Biochemist: The target is an ArsR family transcriptional regulator from Pseudobdellovibrionaceae, a family best known for repressors that bind DNA. The binder is an antibody Fv, and residues are numbered sequentially along each chain.

Target: MLAELVGSKTTEKCLIYLAGQGEAYPLEISKTFGISNTQVIRTLNKLEQADILVGQEVGRLRMYSLNSRWILAKELKAMLDKVLMMMPLEEQEKYFMKRKRPRKKNKVI

Starting design: VH: EVQLVESGGGLVQPGGSLRLSCAASGFNSKAFYAHWVRQAPGKGLEWVASINLYSGDTYYADSVKGRFTISADTSKNTAYLQMNSLRAEDTAVYYCARSFRYSRDRALVYWGQGTLVTVSS VL: DIQMTQSPSSLSASVGDRVTITCRASQSISDKLAWYQQKPGKAPKLLIYSATTLRSGVPSRFSGSRSGTDFTLTISSLQPEDFATYYCQQGYSNTFTFGQGTKVEIK

Structure prediction before any mutation:
Amino acid sequence: MLAELVGSKTTEKCLIYLAGQGEAYPLEISKTFGISNTQVIRTLNKLEQADILVGQEVGRLRMYSLNSRWILAKELKAMLDKVLMMMPLEEQEKYFMKRKRPRKKNKVI
Amino acid sequence: EVQLVESGGGLVQPGGSLRLSCAASGFNSKAFYAHWVRQAPGKGLEWVASINLYSGDTYYADSVKGRFTISADTSKNTAYLQMNSLRAEDTAVYYCARSFRYSRDRALVYWGQGTLVTVSS
Amino acid sequence: DIQMTQSPSSLSASVGDRVTITCRASQSISDKLAWYQQKPGKAPKLLIYSATTLRSGVPSRFSGSRSGTDFTLTISSLQPEDFATYYCQQGYSNTFTFGQGTKVEIK
């Protein structure tokens, strides 16, 4: 749906995942959509270079989120929210209900 | 596999307090609303409270406003229901549930097993 | 609040029967209606959402329909595992309401 507007399916999936989840490491997106981690990282870096995303170093990993200070942030969020609302339940389950690695025992985040 | 596990139910006197927990596994919690739905013995389902796990916005049934507080800790994948000033009519099995934040009809897709709260002298 | 009036409150049926349960909203709710099945001692299970859409994994003998503010759950050929209580739920407003339930019992 959105892929034609933003120029790639990988870009679409990164944006909808971040809008739905708030923040993510590249590997989460890679495993959710079956896209190579390298390709996901390249896409997230391009979006960060364009100021659309912000990244934060957390240990060895970089966590990405939508940049609320980007000049079109409100418009992008509204568009992504609409796209998410139009998804069938089965598609939302496919994207947002993939099994996540369990946290280590006794660890609280 | 998605699991929701409620805990914290039990016997409490009228006017007392109780805190319910709903631990979630197998999914990221910010894509959802968390809900509490209760069922008095032999009765139907009654919605109690909801929280948008992304924005933190909360909603309550009139029967519990001012007495119950829904909250969440998304880093722990856990939603809570703080119940104060409990009354006999609050006696029920309390279910936690989830709907997708972007569901147009807010269908309750995932449910826990329920935890019994009994309010009696 | 949006009232959901469900009928009948109970019914008796035999295996193989066609069963129809009706839910009426007190105002327009578009297609924002879900149907749940609940067996004794268990949590409800989502069957149908958006009034007519069958959830993945639910048997095709279940169907939902809408006419204005009237919504119908149909079981085309009742099976032994279908004896349960059924609830409708409106998700149009931020304050959910359920129908009072329909108990489907073995005749």

How does the starting design sit?

Structural biologist: It covers a helical face of the target running from Asp81 to Phe96, plus the loop after it and a patch around Ala19 and Gly20. CDR-H3 does much of the work. VH Phe100 packs against the target's Leu89, Gln92, Glu93 and Met97. VH Tyr102 hydrogen-bonds to Asp81 and the backbone of Ala19, and packs on Asp81, Leu84 and Met85. VH Arg101 reaches the backbone of Ala19 and Gly20, though it lies near the like-charged Lys77. From VL, Arg55 forms a salt bridge with Glu93, while Tyr49 touches Leu89 and Glu90. Everything here, poses and outcomes alike, comes from computer-predicted structures scored at the interface, not from measurements.

Biochemist: Start with VH Y102L, in the middle of CDR-H3. What does swapping that tyrosine for leucine do?

Structural biologist: The mutant is predicted to bind more tightly, so it becomes the working design. Leu102 gives up the tyrosine's hydrogen bonds to Asp81 and Ala19 but still packs on Asp81, Leu84 and Met85, and its backbone now hydrogen-bonds to Gln92. Phe100 loses Met97. A likely reason is that a nonpolar side chain suits Leu84 and Met85.

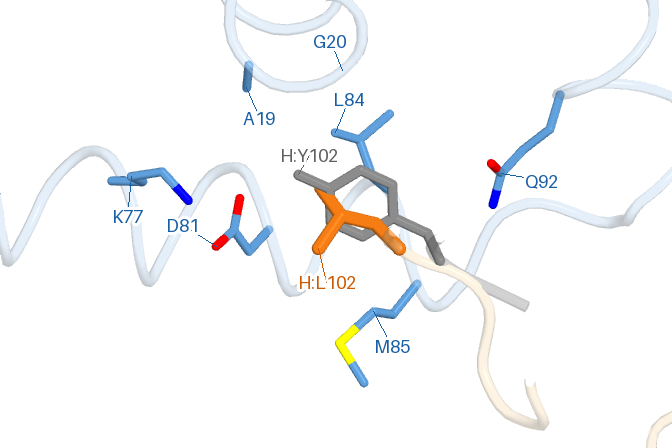
Close-up of VH Y102L, with the old side chain in gray, the new one in orange and target residues, including Asp81, Leu84, Met85 and Gln92, in blue. In every panel, a dashed line is a polar contact in that particular model; the text follows the consensus of the predictions, so the two can differ.

Biochemist: Next is VH V109A, near the end of CDR-H3, where valine packs on the target's Leu89. What happens when it is trimmed?

Structural biologist: It outperforms the working design in silico by a wide margin, and is carried forward. Ala109 still packs on Leu89. The new contacts appear elsewhere: Asn28 in CDR-H1 pairs backbone to backbone with Phe96 and packs on it, and Phe100 reaches Phe96 too. Perhaps the smaller side chain lets the antibody settle closer, but the contacts don't prove that.

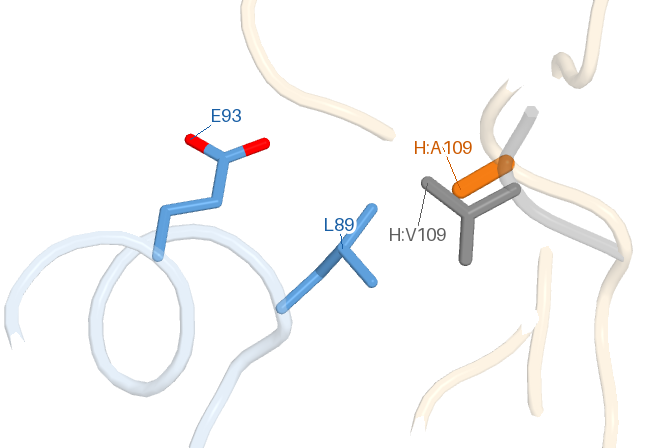
Close-up of VH V109A, with the target's Leu89 and Glu93 drawn.

Biochemist: Back to position 102, with L102F. Does an aromatic ring do better there?

Structural biologist: By the model, this mutant is far less likely to bind, and the working design stays. Phe102 keeps Asp81 and Leu84 and adds Gly20, but loses Met85 and the backbone hydrogen bond to Gln92. Asn28 swaps its contacts with Phe96 for a hydrogen bond to Gln21. The ring is probably too bulky for this spot.

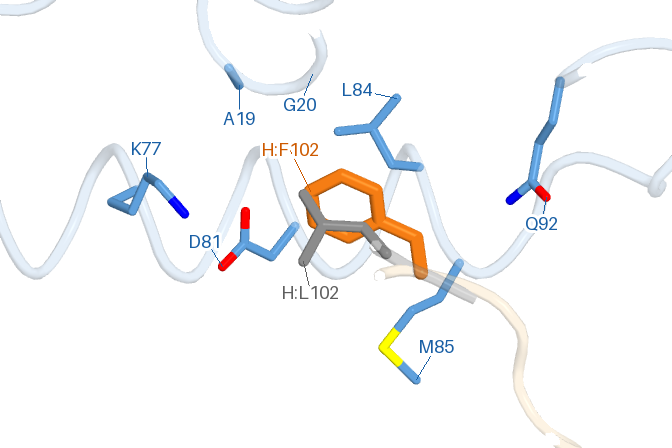
Close-up of VH L102F, with target residues including Gly20, Asp81, Leu84, Met85 and Gln92 drawn.

Biochemist: And the opposite direction, L102S, small and polar?

Structural biologist: It is predicted to bind much more weakly, so the edit is dropped. Ser102 packs only on Leu84, losing Asp81 and Met85. Its side chain does hydrogen-bond to Gln92, in place of the leucine's backbone bond, while Asn28 loses its backbone pairing with Phe96. Serine is likely too small and too polar to replace the lost packing.

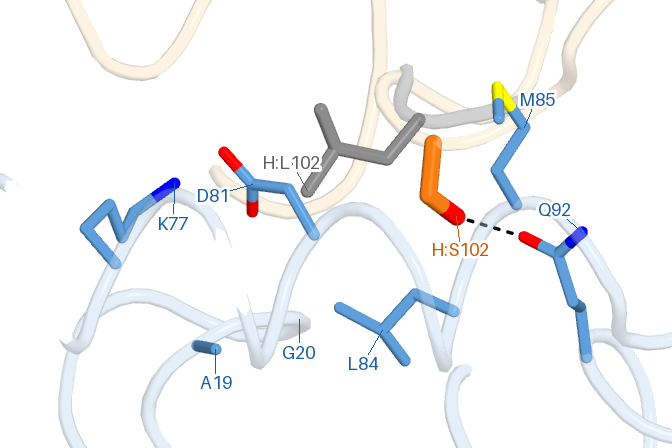
Close-up of VH L102S, with target residues including Asp81, Leu84, Met85 and Gln92 drawn.

Biochemist: What about the neighbor, VH S103V? That puts a greasier side chain beside position 102.

Structural biologist: The mutant underperforms the working design in silico, and badly, so Ser103 remains. The contacts don't say why: serine only grazes Met85 and Gln92, and valine does the same.

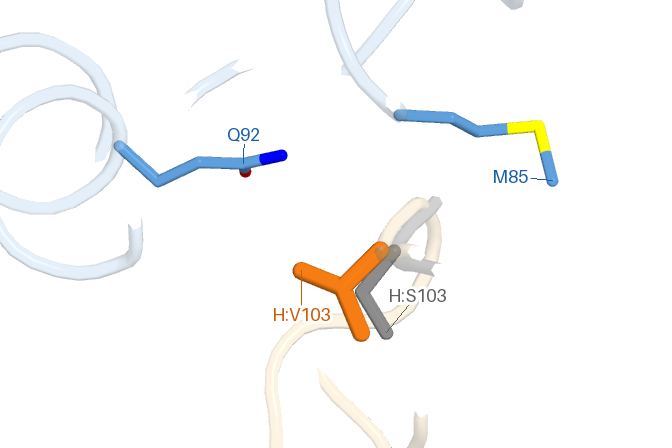
Close-up of VH S103V, with the target's Met85 and Gln92 drawn.

Biochemist: Now CDR-H1, with VH S29G. Does removing that side chain matter?

Structural biologist: Yes, the model expects weaker binding, and the working design is unchanged. Ser29 makes only a faint contact with Gln21, and Gly29 has no steady contact at all. Glycine has no side chain to offer, but so small a loss may not be the whole story.

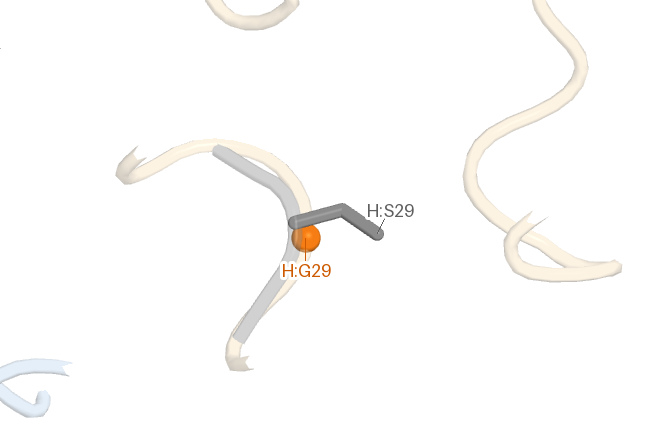
Close-up of VH S29G, with the old binder laid onto the new pose and no target residue close enough to be drawn.

Biochemist: Position 102 again, with L102A. That is nonpolar but short.

Structural biologist: This mutant is less likely to bind, by the model, and leucine stays. Ala102 keeps Leu84 but loses its packing on Asp81 and Met85. Its backbone pairs with that of Met85 instead of bonding to Gln92. Alanine is probably too small to fill the space.

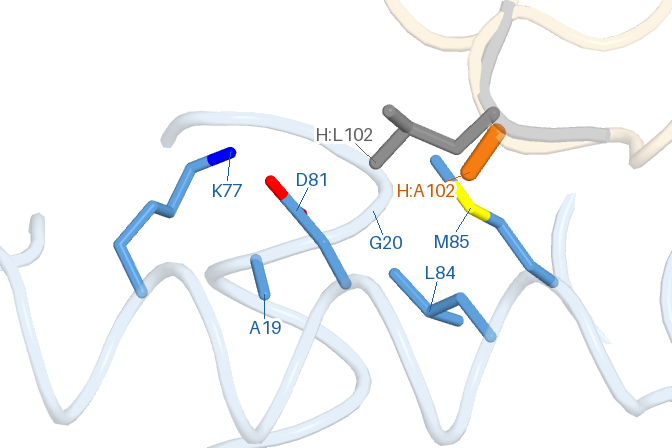
Close-up of VH L102A, with target residues including Asp81, Leu84 and Met85 drawn.

Biochemist: Next, VH G26R, at the start of CDR-H1. What does a long, charged side chain do there?

Structural biologist: It is predicted to bind more weakly, so Gly26 is kept. The backbone pairing with Lys98 survives, and the new arginine packs on Lys98 and Lys100. Those are positive charges facing a positive charge, which likely costs more than the added contact brings.

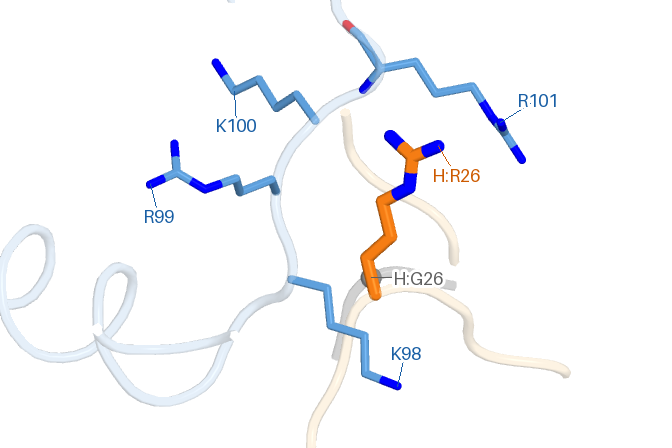
Close-up of VH G26R, with the target's Lys98, Arg99, Lys100 and Arg101 drawn.

Biochemist: And L102T, a branched side chain with a hydroxyl?

Structural biologist: The working design holds, since this mutant underperforms it in silico. Thr102 packs on Leu84 alone, without Asp81 or Met85, and its side chain hydrogen-bonds to Gln92. As with serine, that bond doesn't appear to make up for the missing packing.

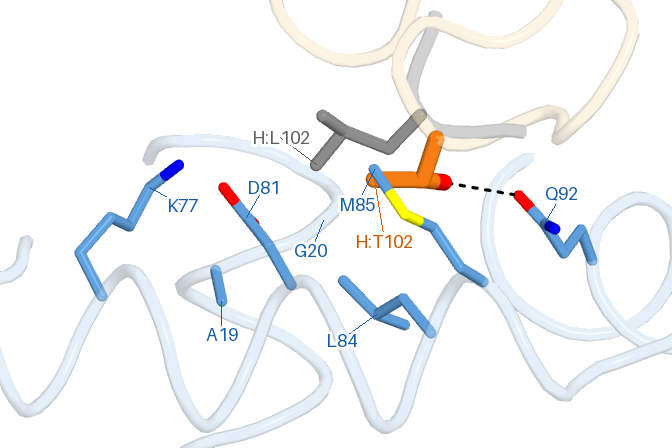
Close-up of VH L102T, with target residues including Asp81, Leu84, Met85 and Gln92 drawn.

Biochemist: Turning to the light chain, VL Y49K changes a framework residue beside CDR-L2. Could a lysine make use of the nearby Glu90?

Structural biologist: Not according to the model, which predicts weaker binding, so the tyrosine stays. In the working design, Tyr49 packs on Leu89 and hydrogen-bonds to its backbone. Lys49 finds no steady contact, with Glu90 or anything else. The likely loss is the aromatic ring's packing on leucine.

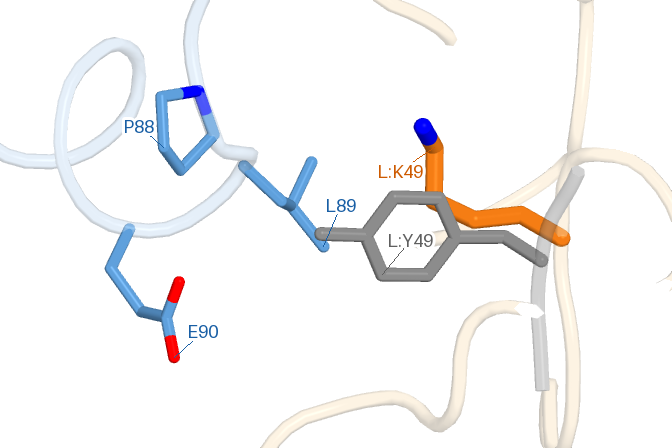
Close-up of VL Y49K, with the target's Pro88, Leu89 and Glu90 drawn.

Biochemist: VH R104V, in CDR-H3, trades a long charged side chain for a short nonpolar one near two methionines. How does it fare?

Structural biologist: It is less likely to bind, by the model, and Arg104 is retained. The arginine packs on both Met85 and Met86, whereas Val104 reaches only Met85. Length probably matters more here than greasiness.

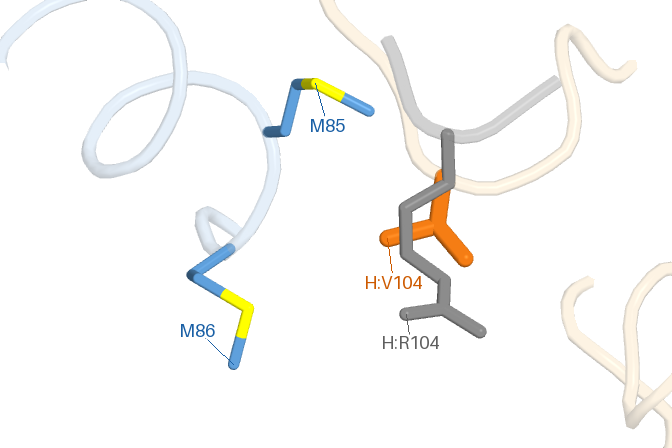
Close-up of VH R104V, with the target's Met85 and Met86 drawn.

Biochemist: What about VH F100W, a larger aromatic at the CDR-H3 residue that packs on Leu89?

Structural biologist: The prediction is much weaker binding, and the working design stands. Trp100 keeps Leu89, Gln92, Glu93 and Phe96, and even adds Met97. But CDR-H1 suffers: Gly26 loses its backbone pairing with Lys98, and Asn28 loses Phe96. The extra bulk may push that loop away.

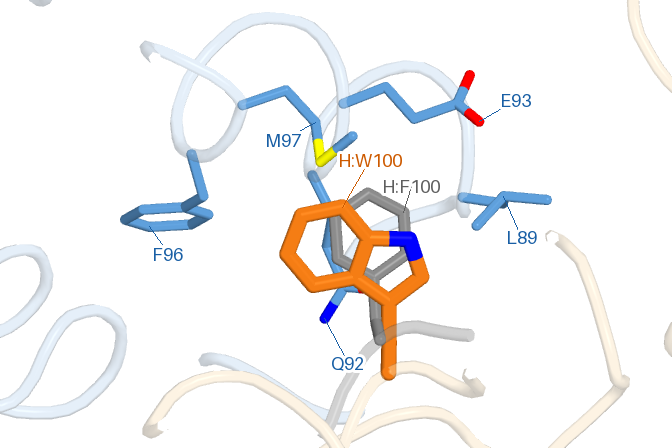
Close-up of VH F100W, with the target's Leu89, Gln92, Glu93, Phe96 and Met97 drawn.

Biochemist: One more at position 102: L102V, nonpolar, branched and slightly smaller than leucine.

Structural biologist: This mutant outperforms the working design in silico and replaces it. Val102 keeps the packing on Asp81, Leu84 and Met85 and the backbone hydrogen bond to Gln92. Arg101 loses its bond to the backbone of Ala19, so the listed contacts don't explain the gain. Threonine is about the same size as valine, which suggests that polarity counts against it here.

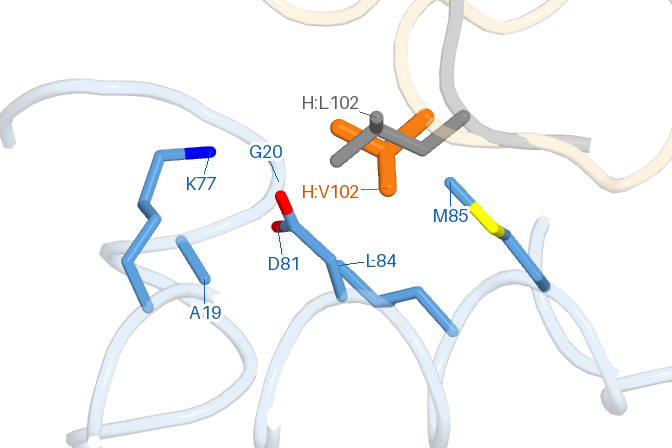
Close-up of VH L102V, with target residues including Asp81, Leu84 and Met85 drawn.

Biochemist: With Val102 in place, S29G can be asked again. Does the new background change the answer?

Structural biologist: The mutant is again predicted to bind more weakly, this time by a large margin, so Ser29 stays. Ser29 itself has no steady contact, and Gly29 only grazes the target's Gln21 and Arg101. The neighbors change more. Lys30 loses its salt bridge with Glu23, Phe32 loses Phe96, and Asn28 trades Tyr17 for the backbone of Arg99. VH Arg101 regains Ala19 and Tyr54 packs on Lys77, yet these don't appear to compensate.

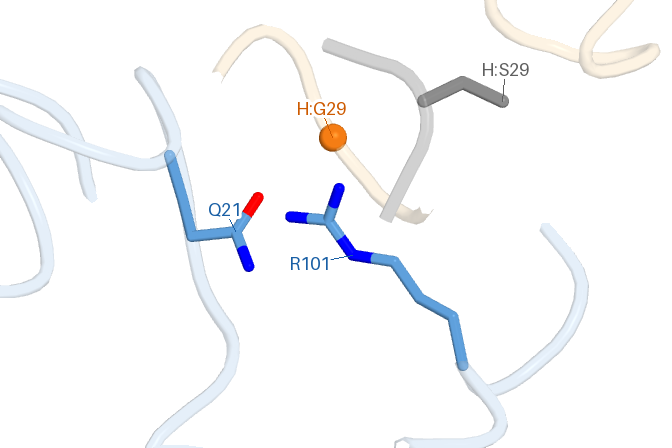
Close-up of VH S29G on the Val102 background, with the target's Gln21 and Arg101 drawn.

Biochemist: And VH R101G, which removes the CDR-H3 arginine altogether?

Structural biologist: It is far less likely to bind, by the model, and the working design is unchanged. Arg101 hydrogen-bonds to the backbone of Gly20. With glycine, the model no longer settles on a trustworthy placement, so there are no new contacts to read. Glycine cannot supply the long polar side chain that makes that bond.

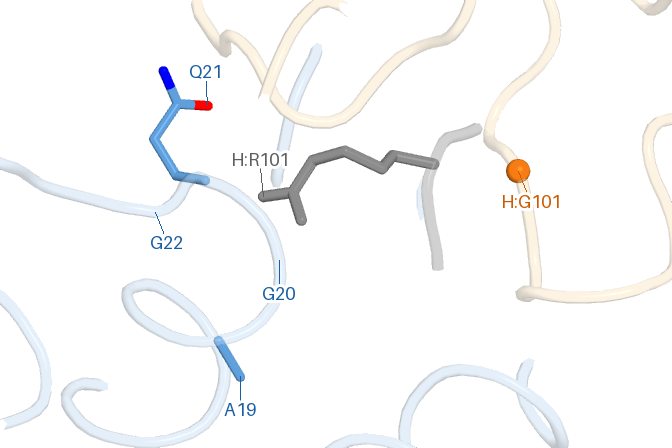
Close-up of VH R101G, with the variant laid onto the earlier design's pose and the target's Ala19, Gly20, Gln21 and Gly22 drawn.

Biochemist: So the best design is the start plus VH Y102V/V109A, predicted to bind far more tightly than the start.

Final design: VH: EVQLVESGGGLVQPGGSLRLSCAASGFNSKAFYAHWVRQAPGKGLEWVASINLYSGDTYYADSVKGRFTISADTSKNTAYLQMNSLRAEDTAVYYCARSFRVSRDRALAYWGQGTLVTVSS VL: DIQMTQSPSSLSASVGDRVTITCRASQSISDKLAWYQQKPGKAPKLLIYSATTLRSGVPSRFSGSRSGTDFTLTISSLQPEDFATYYCQQGYSNTFTFGQGTKVEIK

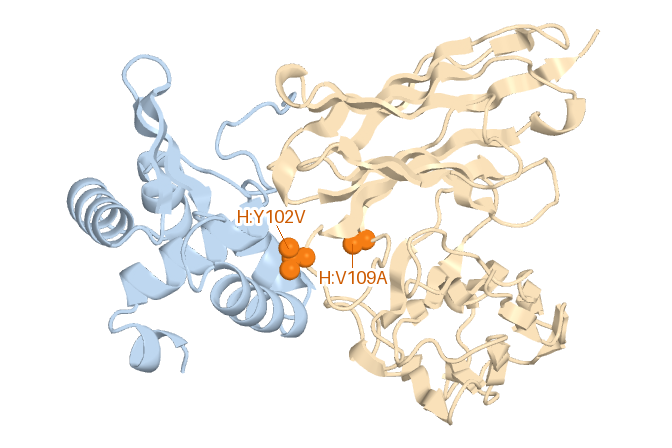
The whole final complex, with the target in pale blue, the binder in pale orange and the side chains that differ from the start as orange spheres.

Biochemist: What does this target want from a binder?

Structural biologist: The predictions favor a CDR-H3 that is nonpolar at its center and fitted closely to the helix. At VH 102, facing Leu84 and Met85, they favor valine, then leucine. Phenylalanine, alanine, serine and threonine all fall below leucine, so avoid side chains that are too bulky, too small or polar. At VH 100, phenylalanine is favored over the larger tryptophan for Leu89 and Phe96. At VH 109, near Leu89, alanine is favored over valine.

Around that core, keep the long arginines at VH 101, for the backbone of Gly20, and VH 104, for the methionines. Keep the tyrosine at VL 49 for Leu89. In CDR-H1, keep Ser29, whose replacement by glycine loses on both backgrounds, and avoid adding positive charge at VH 26, close to Lys98 and Lys100. Ser103 is also best left alone, at least against valine, though the reason is unclear.

Some contacts in the final model were never tested by an edit: VH Lys30 with Glu23, VL Arg55 with Glu93, and VH Phe32 on Phe96 and Met97. They make chemical sense, with positive charge meeting acid and aromatic meeting nonpolar, but their importance is still a guess.